# Minibinder variants against the Thermofilaceae signal recognition particle 19 kDa protein

Target sequence: MKKREGKIIWTVYFDSLKPRDKGRRVPKVLSVEKPRVDELVLAAKNAGYTDVLIESDKKFPAFWYESEGRIIVRTADRKSVVLKKIAVELVKLRREPKKK

Starting binder, 91 residues: HPGYSSAELDAMEYARPKVMMLLKIRRGLREQNAKGMSYSHLKQGFDIFRETFQEIMNNPIARRMLAKEKPDVERFMVEFEAELARLKAAQ

The two are predicted to dock like this:
């Protein structure tokens, strides 16, 4: 049985304004401009993840001066699966925002 | 590489990004200092650098991967710590 490890998911992973060598981890079609950590939390929730920790002040190490914010998702899913599921939900949120 | 078990090769795959991250942070610190980045932002980056270095030194595989670069990294740490002290005094 696979351990439920905390998968670290940085906002920059989904940032369409960043090249992959500055941290983007998904294709631009699955990215949004300047994703916020609160959007990542909601996207993770919509993807079915319930054990999520927010660390909005953490700096992205290699580019600490321009990128910050992460969530920690405790799940048995592999990190690549987590990234794709969150990316899909994040794009959906930007098309059809639910906060009104 | 010859002489490594499957488990050791897996550990090397997990350790390599950490070593590469350390070297990227060093490059960023040098570049941003040259561009006049503030003391507080440079200190944030240097603190991250030191934490990453410590993580590497606590991992035998990652430590071995850094071995060739380690003297240069240690010299950088001494020099950059002195630079930060000078920048703090000039604040």
């Amino acid at each position: 049985m696979k351990k439920r490890e905390g998968k670290i998911i940085w906002t920059v992973y989904f940032d369409s304004l960043k090249p992959r060598d500055k941290g983007r981890r998904v294709p631009k079609v699955l990215s949004v401009e300047k994703p916020r950590v609160d959007e990542l939390v909601l996207a993770a929730k919509n993807a079915g993840y319930t054990d999520v920790l927010i660390e909005s002040d953490k700096k992205f190490p290699a580019f600490w001066y321009e990128s910050e914010g992460r969530i920690i998702v405790r799940t048995a899913d592999r990190k690549s699966v987590v990234l794709k599921k969150i990316a899909v939900e994040l794009v959906k949120l930007r098309r059809e925002p639910k906060k009104k | 590489h010859p002489g490594y078990s499957s488990a050791e090769l897996d550990a090397m795959e997990y350790a390599r990004p950490k070593v590469m991250m350390l070297l990227k942070i060093r490059r960023g610190l040098r570049e941003q200092n040259a561009k006049g980045m503030s003391y507080s932002h440079l200190k944030q980056g240097f603190d991250i650098f030191r934490e990453t270095f410590q993580e590497i030194m606590n991992n035998p595989i990652a430590r071995r991967m850094l071995a060739k670069e380690k003297p240069d990294v240690e010299r950088f740490m001494v020099e950059f710590e002195a630079e930060l002290a000078r920048l703090k005094a000039a604040q």

The site on the target consisted largely of loops. One carried the aromatic and nonpolar residues Phe60, Pro61, Ala62, Trp64 and Tyr65, and another the charged Asp21, Lys22 and Arg25. Strands contributed Lys7, Ile8, Trp10 and Arg70, and the site also took in Tyr13, Arg78 and Lys79. The starting binder met the aromatic loop with helix 1, helix 2 and the loop between them.

All structures and outcomes were computed rather than measured, with each effect judged by comparing predicted interfaces. Each variant was one change to the reference, meaning the best binder up to that point, and was ranked against it.

1. Lys24Leu was predicted to be deleterious and was not kept. In helix 1 of the reference, Lys24 lay against target Ala62. The leucine variant could not be placed reliably on the target, so there were no new contacts from which to explain the result.

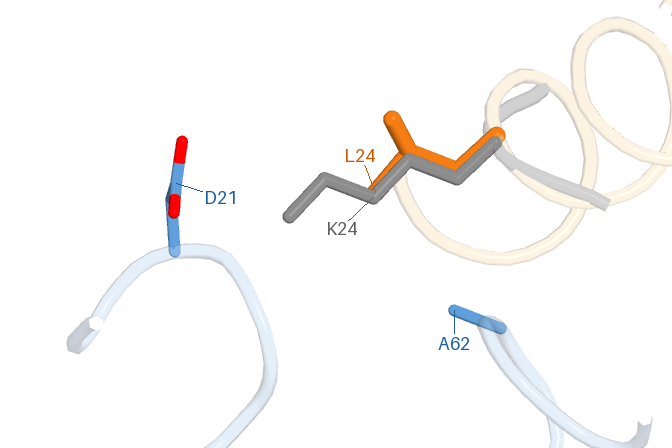
Lys24Leu overlaid on the reference pose, with the old side chain in gray, the new one in orange, and target Asp21 and Ala62 in blue. Each close-up shows one of several predicted models, with close polar atoms joined by dashes; only those that persist from model to model count as bonds in the text.

2. Pro17Asp ranked far higher and became the reference. The proline in helix 1 had made no consistent contact, whereas aspartate formed salt bridges with target Arg25 and Lys79. Binder Asp10 also gained salt bridges with target Lys7 and Arg78, and binder Glu13 settled against target Lys79. Matching this basic patch with an acid probably drove the gain, and removing a proline may also have steadied the helix.

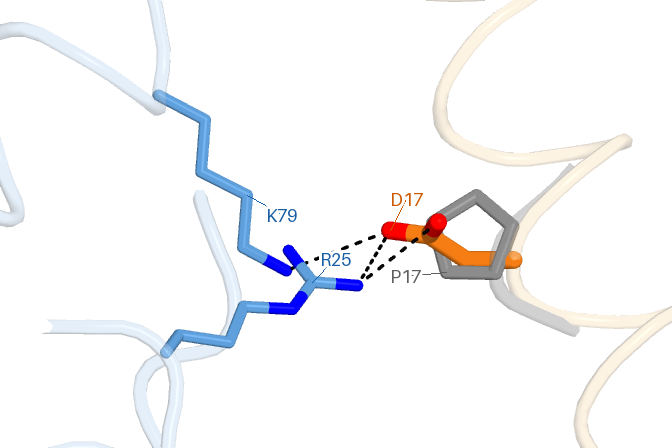
Pro17Asp with target Arg25 and Lys79, the previous binder overlaid on the new pose.

3. With Met21Glu, predicted binding was far weaker, and methionine stayed. From helix 1 it had rested on target Phe60, Pro61 and Ala62; glutamate reached only Pro61, and binder Asp10 lost its salt bridge with target Arg78. In this setting the change seemed to give up nonpolar contact without finding a polar partner for the carboxylate.

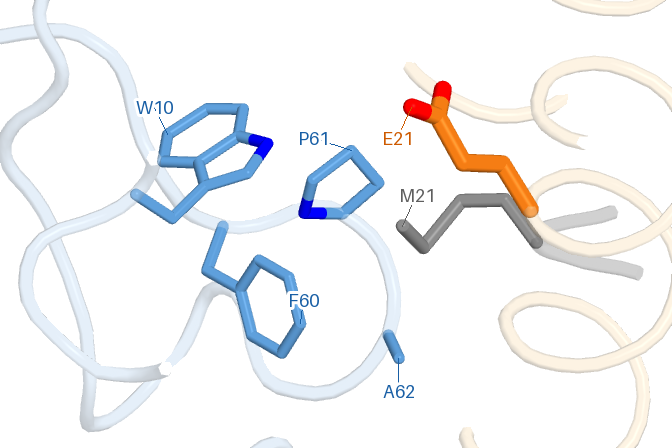
Met21Glu beside target Trp10, Phe60, Pro61 and Ala62.

4. Ile25Gly was predicted to be beneficial and was carried forward. Isoleucine had leaned on target Pro61, while glycine only grazed Pro61 and Ala62. Elsewhere in helix 1, Tyr14 gained contact with target Ile8 and Arg27 formed a salt bridge with target Asp21, although binder Lys24 left target Ala62. Glycine usually costs helix stability, but removing the branched side chain may have let this helix sit better across the site.

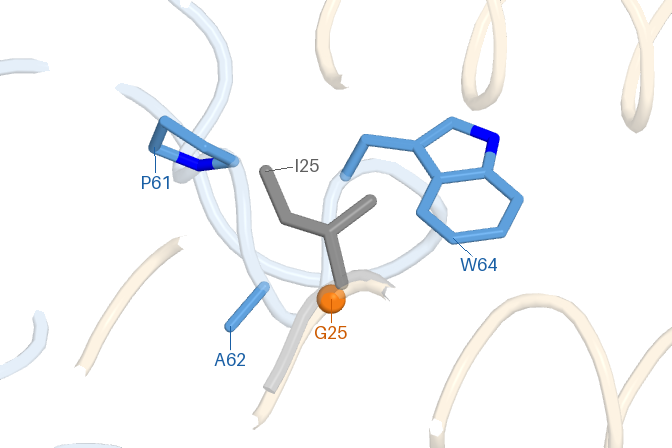
Ile25Gly facing target Pro61, Ala62 and Trp64.

5. Met21Glu, tried again on the binder carrying Gly25, ranked higher and was adopted. Methionine had again contacted target Phe60, Pro61 and Ala62, but this time glutamate kept Pro61 while lying against target Trp10 and hydrogen bonding to it. Binder Lys24 gained contact with target Phe60 and binder Glu31 paired with target Lys22, while binder Gln44 lost target Lys59. Only Gly25 distinguished this from variant 3, suggesting that the room it made let glutamate reach a partner.

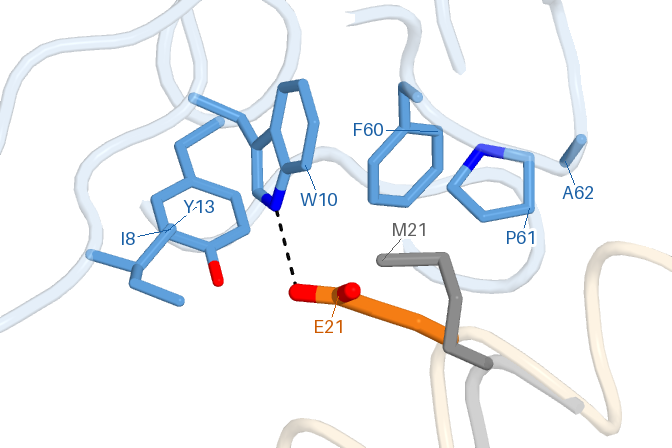
Met21Glu among target Ile8, Trp10, Tyr13, Phe60, Pro61 and Ala62.

6. Leu29Ile was predicted to be highly damaging, and the reference stood. Both isomers touched target Trp64 from helix 1, and the only contact lost was between binder Lys24 and target Phe60. That hardly explained so large a drop, though branching next to the backbone may have fitted this position poorly.

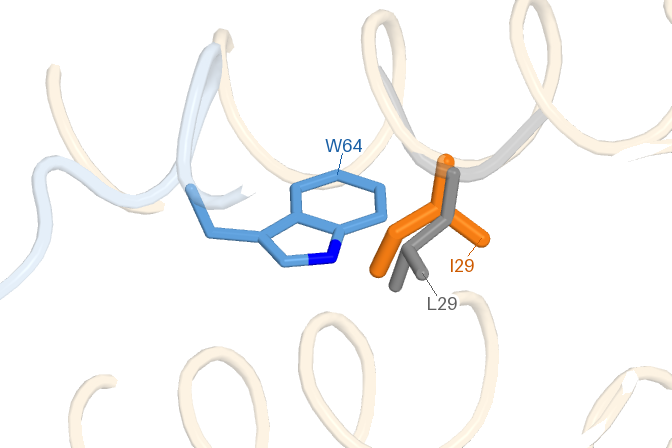
Leu29Ile next to target Trp64.

7. Lys24Leu, repeated on the current reference, was predicted to be advantageous and was kept. Lysine had lain along target Lys22, Gly23 and Phe60, and leucine retained Lys22 and Phe60. Binder Arg27 added contact with target Lys22 and a hydrogen bond to the backbone of target Asp21. Position 24 now had different neighbours than in variant 1, and an uncharged, nonpolar side chain plausibly suited a place between a lysine and an aromatic ring.

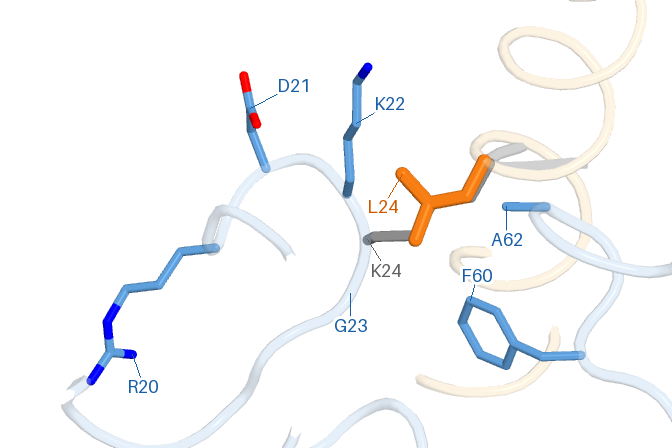
Lys24Leu with target Arg20 through Gly23, Phe60 and Ala62.

8. Glu21Leu was predicted to be neutral, so glutamate remained. Leucine kept the contacts with target Trp10 and Pro61 and added Phe60, but could not hydrogen bond to Trp10. Binder Glu13 also lost its hydrogen bond to the backbone of target Lys79. The extra nonpolar contact may have offset these polar losses.

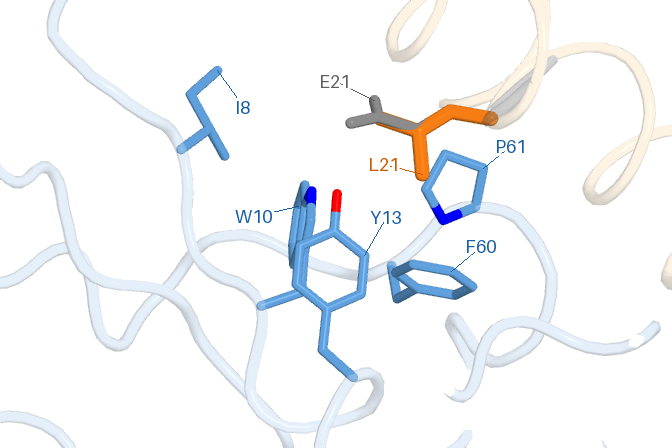
Glu21Leu near target Ile8, Trp10, Tyr13, Phe60 and Pro61.

9. Leu29Lys ranked far lower and was dropped. Leucine had rested against target Trp64, and with lysine no dependable binding arrangement emerged. Taken with variant 6, this suggested that the position depended on both the shape and the nonpolar character of leucine.

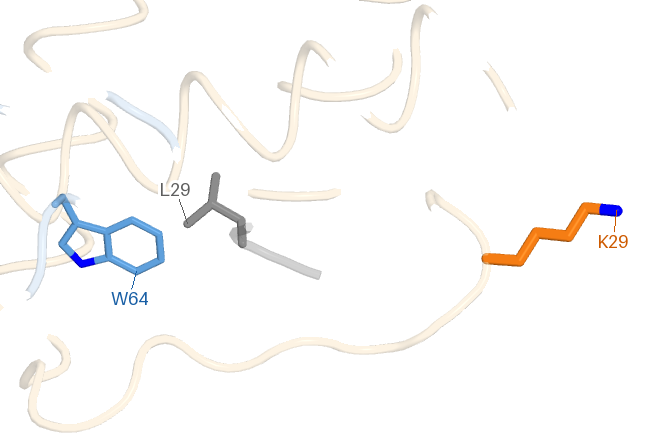
Leu29Lys superimposed on the reference pose beside target Trp64.

10. Glu31Asp left predicted binding about the same and was not adopted. Either acid formed a salt bridge from helix 1 to target Lys22. The long, flexible lysine could presumably accommodate a partner shorter by one methylene group.

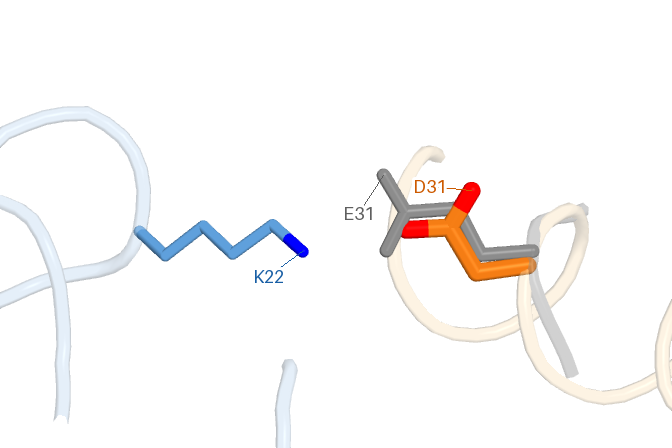
Glu31Asp with target Lys22.

11. Tyr14Glu was predicted to be tolerated, without displacing the reference. The tyrosine in helix 1 had lain on target Ile8. Glutamate instead hydrogen bonded to that residue's backbone, touched target Lys7 and Lys79, and formed a salt bridge with the latter. Binder Glu13 gained a salt bridge with target Arg25 but lost its bond to the target backbone at Lys79. The exchange of contacts appeared to be roughly even.

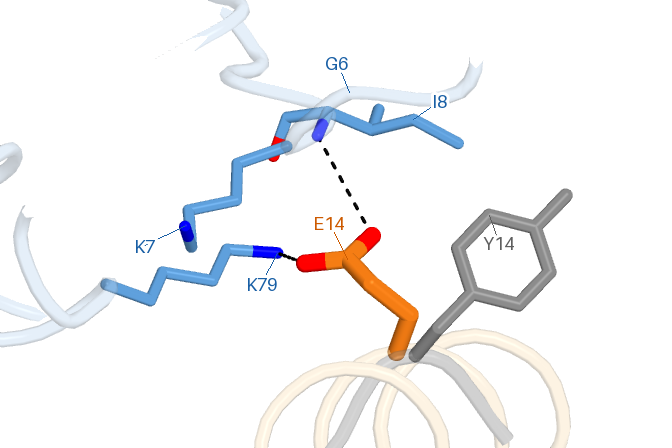
Tyr14Glu alongside target Gly6, Lys7, Ile8 and Lys79.

12. Tyr14His ranked about level with the reference, which kept its tyrosine. Histidine preserved the contact with target Ile8, and binder Leu9 came to rest on target Arg78. With a smaller ring and an acid both accepted, position 14 seemed fairly permissive.

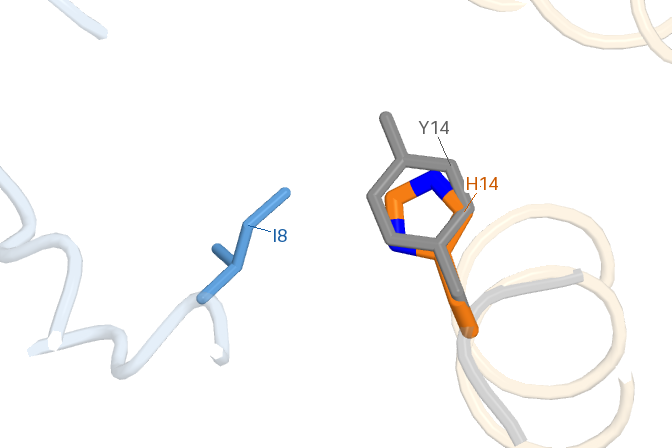
Tyr14His beside target Ile8.

13. Lys18Trp was predicted to be strongly deleterious and was set aside. The lysine in helix 1 had sat near the like charge of target Arg70, yet removing it brought no net benefit. Tryptophan found no stable contact, and binder Glu13 lost its hydrogen bond to the backbone of target Lys79. The bulky ring may have been hard to accommodate, but the contacts left the size of the effect unexplained.

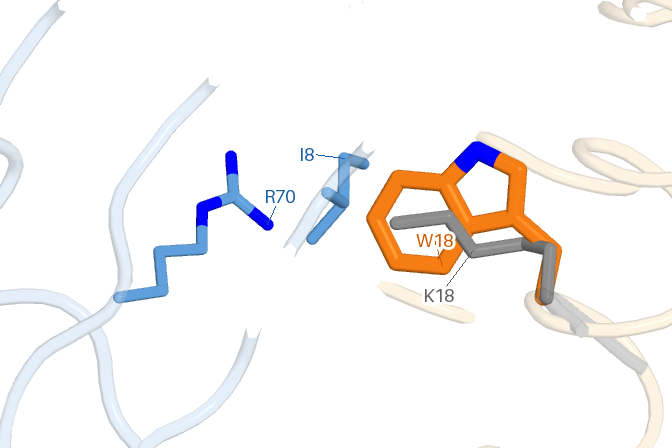
Lys18Trp near target Ile8 and Arg70.

14. For Gly45Trp, predicted binding was much weaker, and glycine was retained. This helix 2 residue had only brushed target Trp64, and the variant's position on the target was uncertain. A large indole probably had no room where the helix passed close to the aromatic loop.

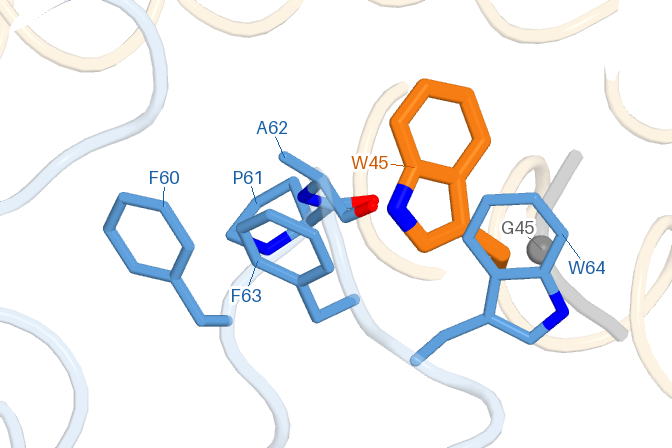
Gly45Trp overlaid on the reference pose with target Phe60 through Trp64.

15. Asp17Gln ranked lower, so aspartate stayed. Its salt bridges with target Arg25 and Lys79 gave way to hydrogen bonds with target Tyr13 and Arg25 and packing against Tyr13. Binder Asp10 and Glu13 both lost their salt bridges with target Arg78; Glu13 also lost its bond to the backbone of target Lys79, though it paired with target Arg25. Since glutamine suits helices well, the benefit in variant 2 likely involved charge and went beyond removing proline.

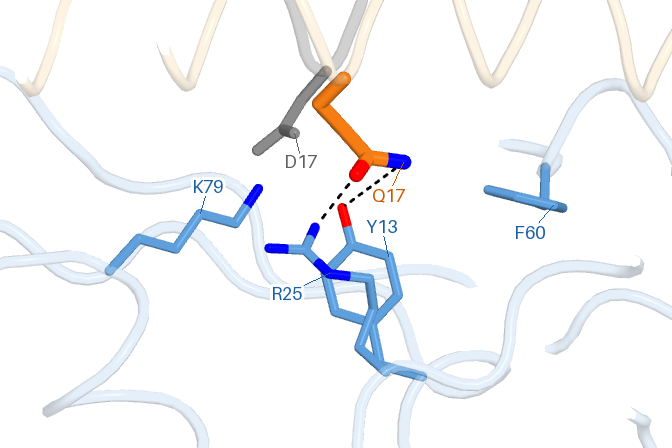
Asp17Gln among target Tyr13, Arg25, Phe60 and Lys79.

16. Gln32Leu was predicted to be damaging and was not carried forward. Both side chains reached target Trp64 and Tyr65 from helix 1, but only glutamine hydrogen bonded to Tyr65. Binder Met37 also lost contact with target Trp64. Even against aromatic residues, the amide apparently offered something that a purely nonpolar group could not replace.

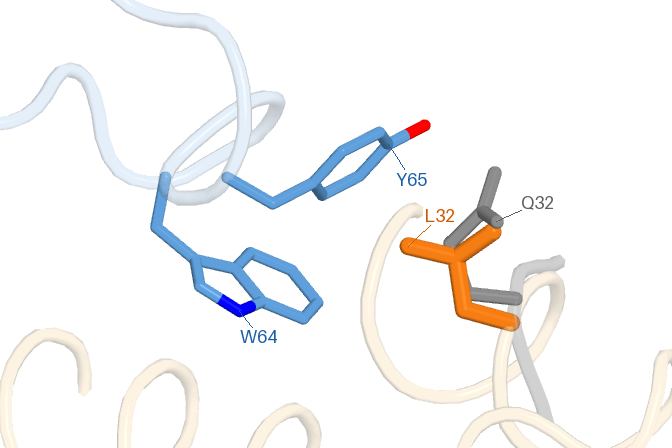
Gln32Leu facing target Trp64 and Tyr65.

17. Leu42Asn made predicted binding far weaker, leaving the reference unchanged. Leucine in helix 2 had made only marginal contact with target Trp64, and the asparagine variant yielded no trustworthy complex. The leucine may have supported the binder's own helix packing, since its direct contact seemed too slight to explain the loss.

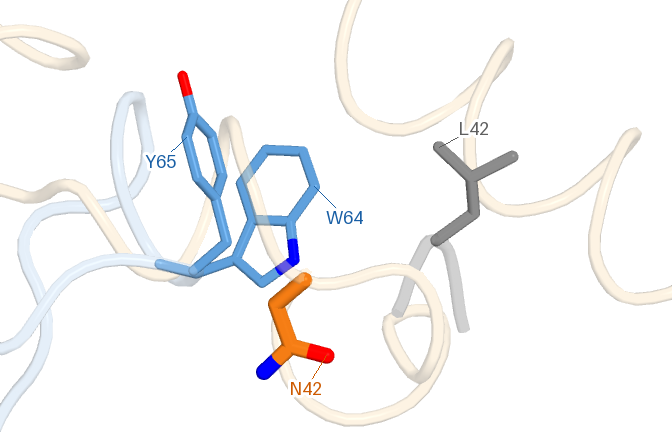
Leu42Asn superimposed on the reference pose near target Trp64 and Tyr65.

18. Thr52Leu ranked much lower and was not kept. Threonine in helix 2 had scarcely reached target Pro61, and the variant could not be positioned with confidence. The contacts gave no clear reason, although the larger side chain may have crowded the target loop or neighbouring binder residues.

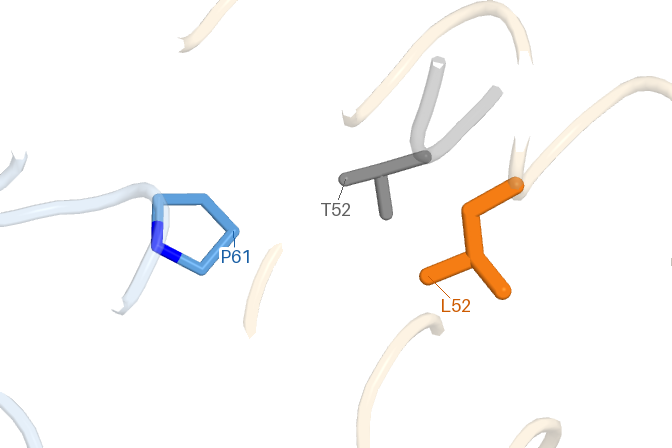
Thr52Leu overlaid on the reference pose beside target Pro61.

The best design overall was variant 7, carrying Pro17Asp, Met21Glu, Lys24Leu and Ile25Gly. It ranked far higher than the start, and its interface was predicted with confidence.

Final sequence: HPGYSSAELDAMEYARDKVMELLLGRRGLREQNAKGMSYSHLKQGFDIFRETFQEIMNNPIARRMLAKEKPDVERFMVEFEAELARLKAAQ

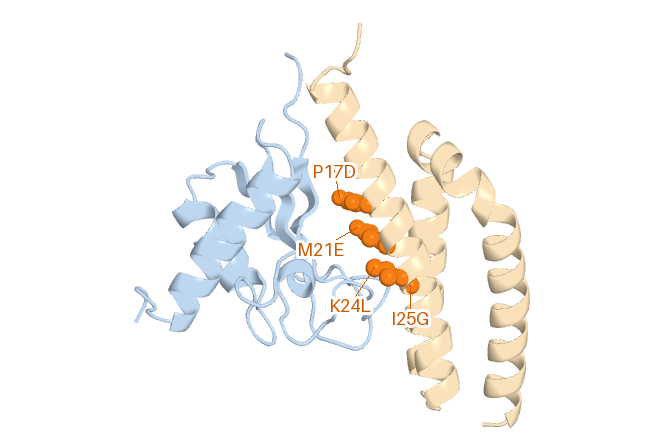
The final complex, with the target in pale blue, the binder in pale orange and the side chains that differ from the start as orange spheres.

The predictions favored a binder that joined an acidic stretch of helix 1 to a close fit around the target's aromatic loop. Binder Asp10, Glu13 and Asp17 engaged the basic patch of target Lys7, Arg25, Arg78 and Lys79, and position 17 did better with an acid than with glutamine or proline. Farther along, binder Arg27 paired with target Asp21, and either acid at position 31 served for target Lys22. Around target Trp64 and Tyr65, the preferred binder residues were leucine at 29 and a hydrogen-bonding glutamine at 32. Binder Met37, His41, Gln44 and Ile48 also met this loop but were never varied.

Between these regions, the predictions favored glycine over isoleucine at binder position 25 and, with that in place, glutamate or leucine at 21. Leucine at 24 helped once the other retained changes were present, and position 14 accepted tyrosine, histidine or glutamate. The changes to avoid were isoleucine or lysine at 29, leucine at 32, tryptophan at 18 or 45, asparagine at 42 and leucine at 52, even though several of those positions had little contact with the target.